# Side-chain preferences of a nanobody against an archaeal protein adenylyltransferase

The target was a protein adenylyltransferase from Archaea.

Target sequence: MNRKQIAEEFSKSIDYPEIDKIILFGSVARGEDTEESDIDLLIVSGKKRETKDKLMRKVSDTLLKFGVYISAKVISKEEYENLENTHFISNIKREGVVLG

Starting nanobody, numbered sequentially rather than by an antibody scheme: QVQLVESGGGLVQPGGSLRLSCAASGFTISDYYMTWVRQAPGKGPEWIADISTYGDTHRDDSTKGRFTISRDNAKNTLYLQMTSLKPEDTALYYCTALQYPDDDFGVAIYYRGPGTQVTVSS

All structures and outcomes were computed rather than measured, each effect coming from a comparison of predicted interfaces.

## Position 105 and the CDR2 edge

The first variant carried lysine in place of Phe105, in the binder's CDR3, and its predicted binding was reduced. The phenylalanine had rested against Lys73 and Phe88 of the target, whereas the lysine variant could not be placed on the target with confidence. The edit probably removed useful nonpolar packing while bringing a positive charge close to that of Lys73.

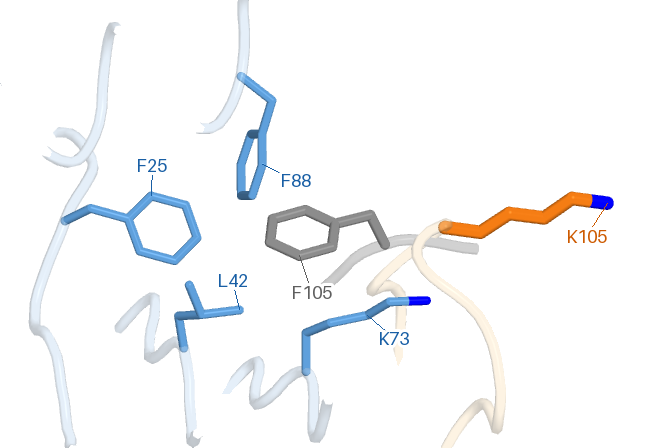
Lysine (orange) in place of Phe105 (gray), overlaid on the earlier design's pose, with target Phe25, Leu42, Lys73 and Phe88 in blue. These views use one predicted model apiece and draw its polar contacts as dashes; the description keeps to bonds found in a majority of the models.

Asparagine in place of Asp50, in CDR2, was computed to be unfavorable. The aspartate had only grazed target Arg57, yet no reliable binding geometry emerged without it. Because asparagine has much the same shape but no charge, the loss may reflect an attraction to the arginine that did not require close contact.

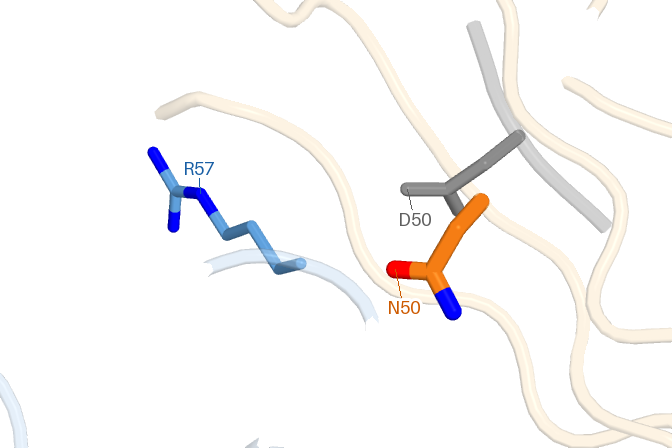
Asparagine in place of Asp50, shown with target Arg57.

Arginine in place of Phe105 was predicted to be damaging. The ring that had met target Lys73 and Phe88 was removed, and the arrangement of the complex became uncertain. Together with the lysine variant, this suggested that the site suited an aromatic ring better than a long, positively charged side chain. The starting sequence remained the best design so far.

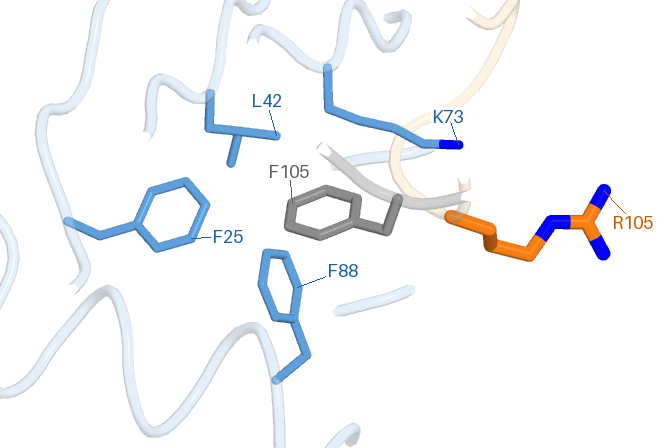
Arginine in place of Phe105, overlaid on the earlier design's pose, with target Phe25, Leu42, Lys73 and Phe88.

With asparagine in place of Ser52, in CDR2, predicted binding was improved. The serine had made no consistent contact, while the longer asparagine just reached Asp53 on a target helix. An amide can donate a hydrogen bond to a carboxylate, which offered a plausible reason, although the contact at this stage was marginal. The edit was carried forward.

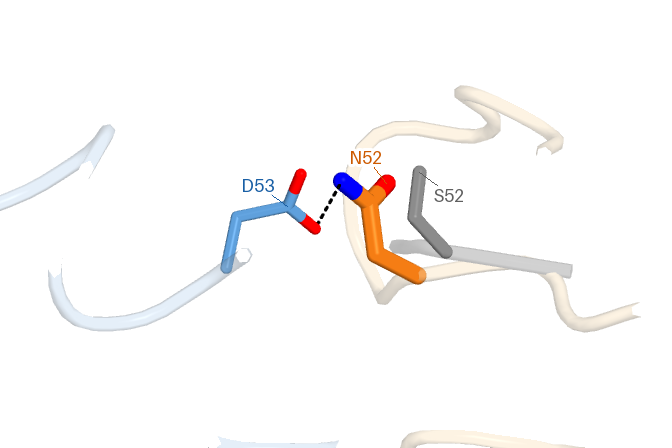
Asparagine in place of Ser52, shown with target Asp53.

## CDR3 against the target helix

Tyrosine in place of Leu98, in CDR3, brought a predicted loss relative to the Asn52 design. The leucine had nestled against Met56, Val59 and Ser60 of the target helix and Tyr69 of a target loop. The variant had no dependable placement, perhaps because a larger, rigid ring with a polar tip could not fit the same space.

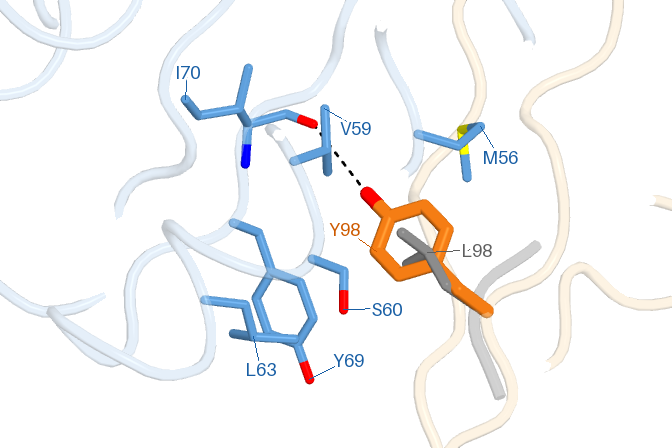
Tyrosine in place of Leu98, shown with target Met56, Val59, Ser60, Leu63, Tyr69 and Ile70.

Glutamine in place of Pro101 was predicted to be tolerated, with no clear change in either direction. Neither residue held a steady contact with the target from this CDR3 position, although the binder's Leu98 lost its packing against target Tyr69. The rigidity of proline therefore seemed dispensable in this design, but glutamine offered no advantage and was not kept.

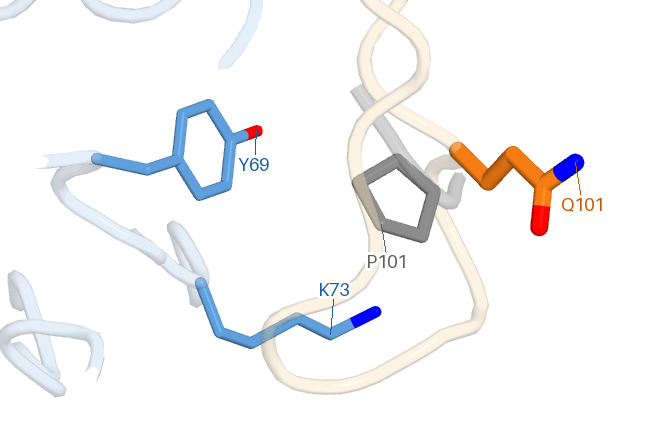
Glutamine in place of Pro101, shown with target Tyr69 and Lys73.

Aspartate in place of Leu98 greatly reduced predicted binding. Where leucine had covered a largely nonpolar patch around target Met56 and Val59, the variant gave no trustworthy complex. Burying a carboxylate strips it of water, and this patch probably offered too little polar bonding to repay that cost.

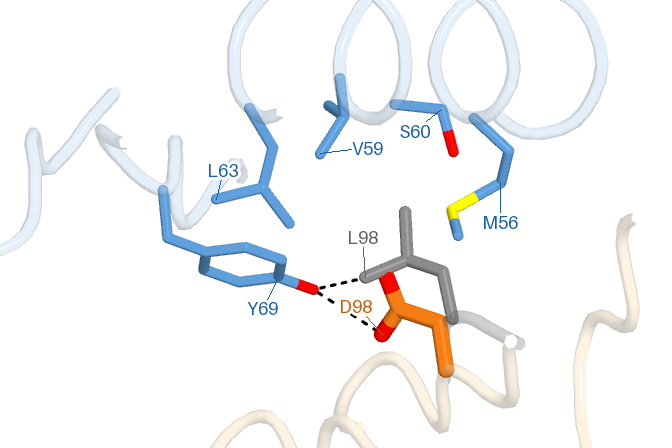
Aspartate in place of Leu98, shown with target Met56, Val59, Ser60, Leu63 and Tyr69.

Near the end of CDR3, isoleucine in place of Tyr110 was computed to be strongly unfavorable. The tyrosine had leaned on target Leu63, and after the edit the binder's position was poorly defined. Nonpolar character alone was apparently insufficient: the shorter, branched isoleucine may have lacked the reach and flat face of a ring.

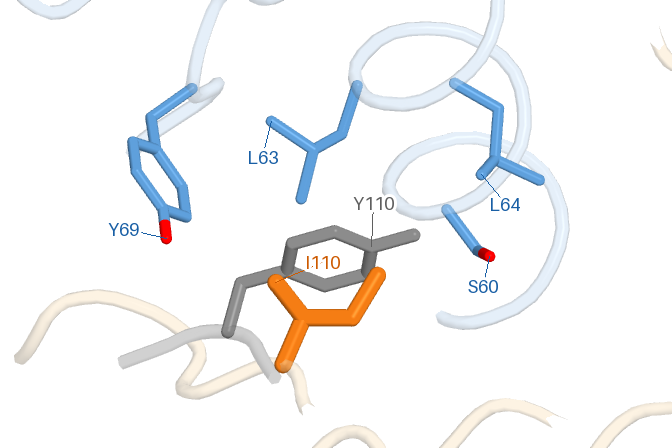
Isoleucine in place of Tyr110, shown with target Ser60, Leu63, Leu64 and Tyr69.

Methionine in place of Leu98 left predicted binding essentially unchanged. It preserved the packing against target Met56, Val59 and Ser60, though not that against Tyr69. Set beside tyrosine and aspartate, it pointed to a preference for a medium-sized, nonpolar side chain able to follow the helix surface. Leucine stayed in the best design so far.

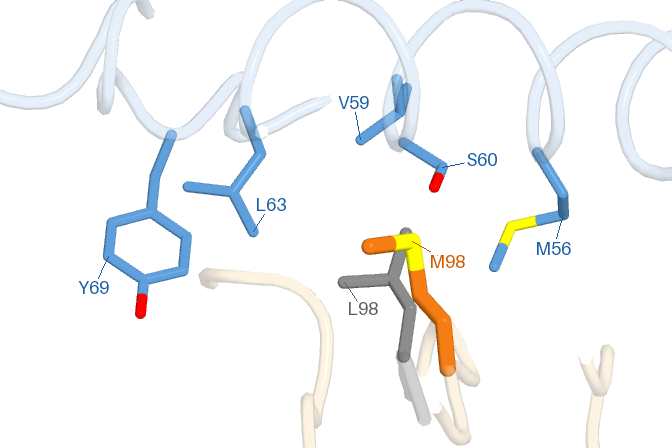
Methionine in place of Leu98, shown with target Met56, Val59, Ser60, Leu63 and Tyr69.

## Around target Lys52, Asp53 and Arg57

In CDR1, aspartate in place of Tyr33 produced a large predicted loss. The tyrosine had lain across target Met56 and Arg57, and the variant could not be positioned reliably. Although an acid can pair with arginine, the result suggested that this position depended on a broad surface against the methionine and the arginine's long side chain, which aspartate was too small to supply.

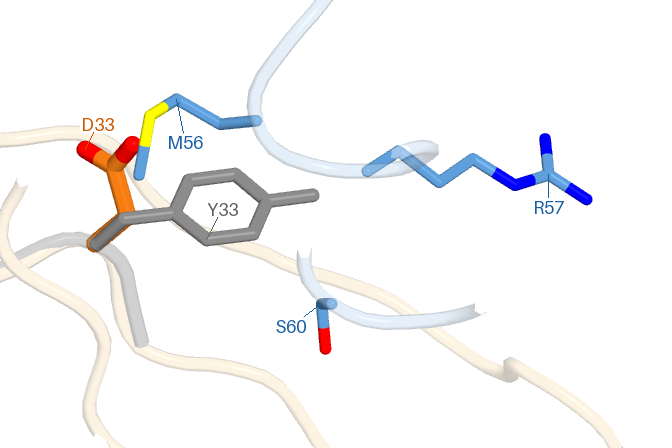
Aspartate in place of Tyr33, overlaid on the earlier design's pose, with target Met56, Arg57 and Ser60.

Arginine in place of Tyr100, in CDR3, was computed to be unfavorable. The tyrosine had contacted target Met56 and Val59, while the arginine variant lacked a convincing binding mode. Target Lys52 lay nearby, so repulsion between positive charges was a possible cause.

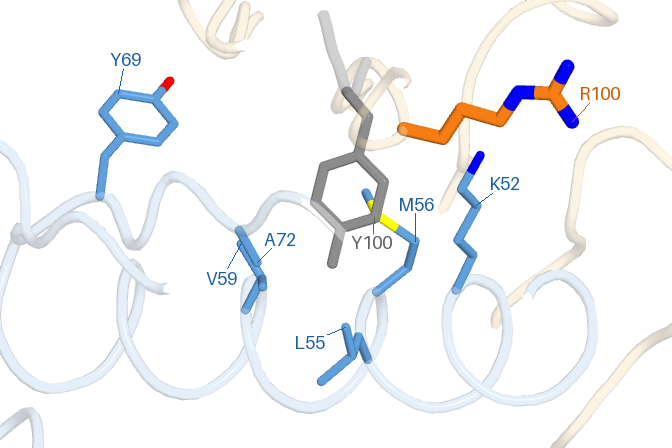
Arginine in place of Tyr100, shown with target Lys52, Leu55, Met56, Val59, Tyr69 and Ala72.

Isoleucine in place of His58, in CDR2, was predicted to be severely damaging. The histidine had no persistent target contact in the best design so far, yet its replacement left the geometry of the complex in doubt. The contacts at this stage did not explain the loss.

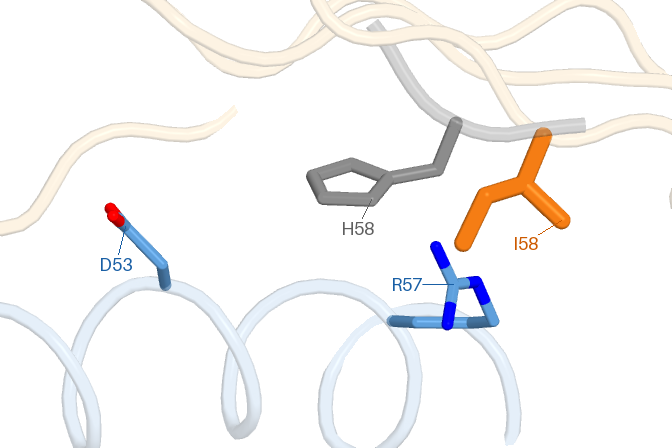
Isoleucine in place of His58, shown with target Asp53 and Arg57.

Glutamate in place of Tyr100 gave a large predicted gain. The glutamate kept the packing against target Met56 and gave up that against Val59, but it formed a salt bridge with target Lys52 and both packed against and hydrogen-bonded to target Tyr69. Charge complementarity was a likely explanation, consistent with the opposite effect of arginine.

Other contacts rearranged as well. The binder's Leu98 exchanged target Val59 and Tyr69 for Leu63, and its Tyr33 reached target Ser60. There were apparent costs, since binder Phe105 parted from target Phe88 and binder Asp56 came close to the similarly charged target Asp53. Glu100 was carried forward alongside Asn52.

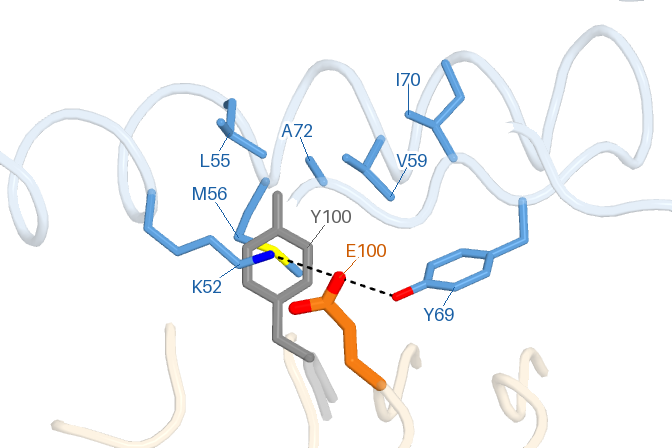
Glutamate in place of Tyr100, shown with target Lys52, Leu55, Met56, Val59, Tyr69, Ile70 and Ala72.

## The base and body of CDR3

Phenylalanine in place of Thr96, at the base of CDR3, sharply reduced predicted binding. The threonine had merely brushed target Ser60, whereas the ring pressed against target Leu63 and Leu64, and the binder shifted. Its Pro101 now met target Leu55, Met56 and Ala72, but its Tyr33 lost both a hydrogen bond to the backbone of target Arg57 and contact with Ser60. Framework Tyr94 also separated from target Leu64. The added bulk seemed to have won new packing by displacing more valuable contacts.

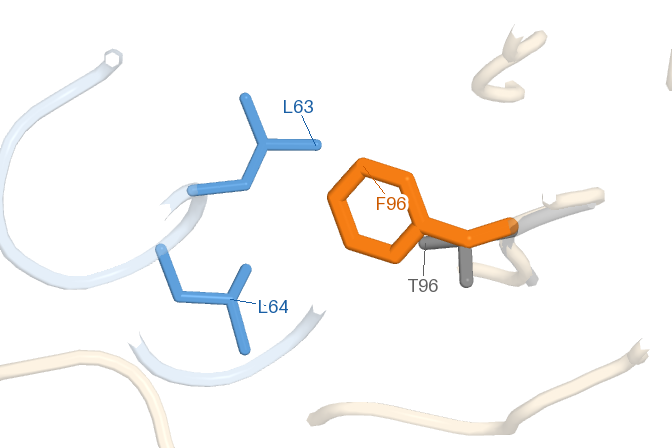
Phenylalanine in place of Thr96, with the earlier binder overlaid on the new pose and target Leu63 and Leu64 drawn.

Phenylalanine in place of Tyr110 was predicted to be advantageous. The ring still lay against target Leu63 and now also reached Leu64, while framework Pro45 lost its own contact with Leu64. Removing the hydroxyl probably made a better match to these nonpolar side chains while preserving the aromatic shape that isoleucine had lacked. Phe110 joined the best design so far.

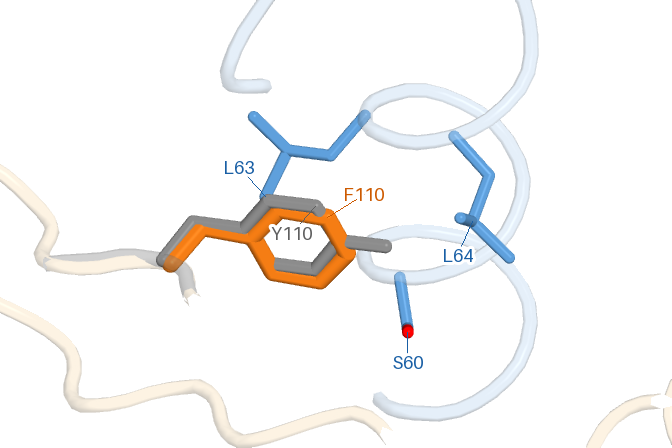
Phenylalanine in place of Tyr110, shown with target Ser60, Leu63 and Leu64.

Tyrosine in place of Glu100, a return to the starting residue, was computed to be highly unfavorable. Tyrosine packed against target Met56 and Val59 and hydrogen-bonded to the backbone of Ile70, but the salt bridge to Lys52 and the interactions with Tyr69 disappeared. Among other adjustments, binder Leu98 traded target Leu63 for Val59, and binder Asp56 drew away from target Asp53. Easing that like-charge approach did not compensate, which supported the inferred value of the glutamate's polar contacts. Glu100 was retained.

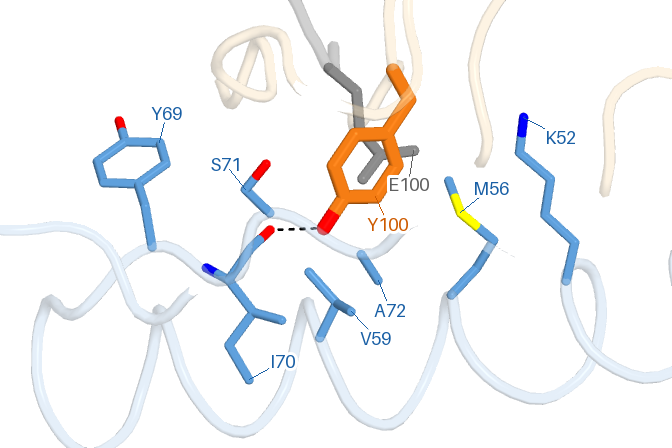
Tyrosine in place of Glu100, shown with target Lys52, Met56, Val59, Tyr69, Ile70, Ser71 and Ala72.

With serine in place of Val107, predicted binding was about the same. Neither side chain engaged the target consistently, so this CDR3 position seemed to contribute little directly to the interface. The edit was not carried forward.

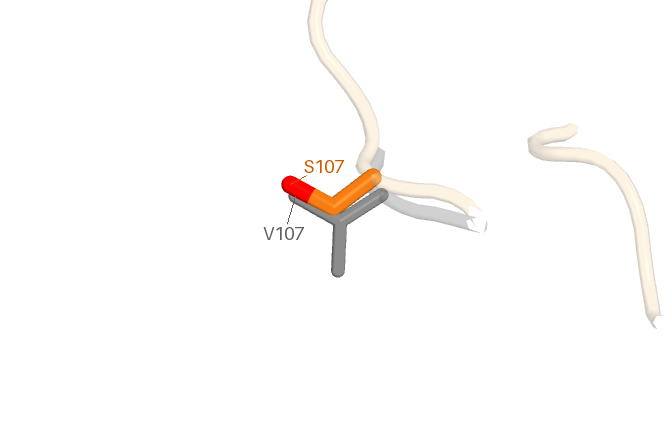
Serine in place of Val107, with no target residue near enough to be drawn.

## The interface as a whole

The best design overall combined asparagine in place of Ser52, glutamate in place of Tyr100 and phenylalanine in place of Tyr110. Its predicted binding was greatly improved over the start, and its interface was modelled with confidence.

Final sequence: QVQLVESGGGLVQPGGSLRLSCAASGFTISDYYMTWVRQAPGKGPEWIADINTYGDTHRDDSTKGRFTISRDNAKNTLYLQMTSLKPEDTALYYCTALQEPDDDFGVAIFYRGPGTQVTVSS

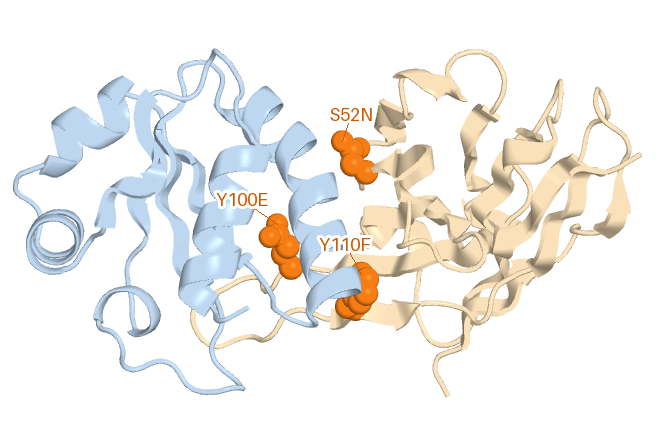
The whole final complex, with the target in pale blue, the binder in pale orange and the side chains that differ from the start as orange spheres.

The predictions favored a binder that covered the target helix from Met56 to Leu64 with well-fitted, largely nonpolar side chains. This meant tyrosine at binder position 33 over target Met56, Arg57 and Ser60, leucine or methionine at position 98, and an aromatic ring at position 110, preferably phenylalanine, against target Leu63 and Leu64. The framework also took part, with Val37 and Tyr94 on target Leu64 and Trp47 on target Arg57, although these positions were not varied.

Around that core, the predictions favored polar partners for the target's charges, above all glutamate at position 100 for Lys52. In the final model, binder Asn52 and His58 both hydrogen-bonded to target Asp53, which may account for the earlier sensitivity of His58, and binder Asp104 formed a salt bridge with target Lys73. The binder's Asp50 and Phe105 were also preferred to the replacements tried.

The choices to avoid, according to the same predictions, were positive charge at binder positions 100 and 105, aspartate at the packing positions 33 and 98, bulky rings at 96 and 98, and isoleucine at 58 and 110.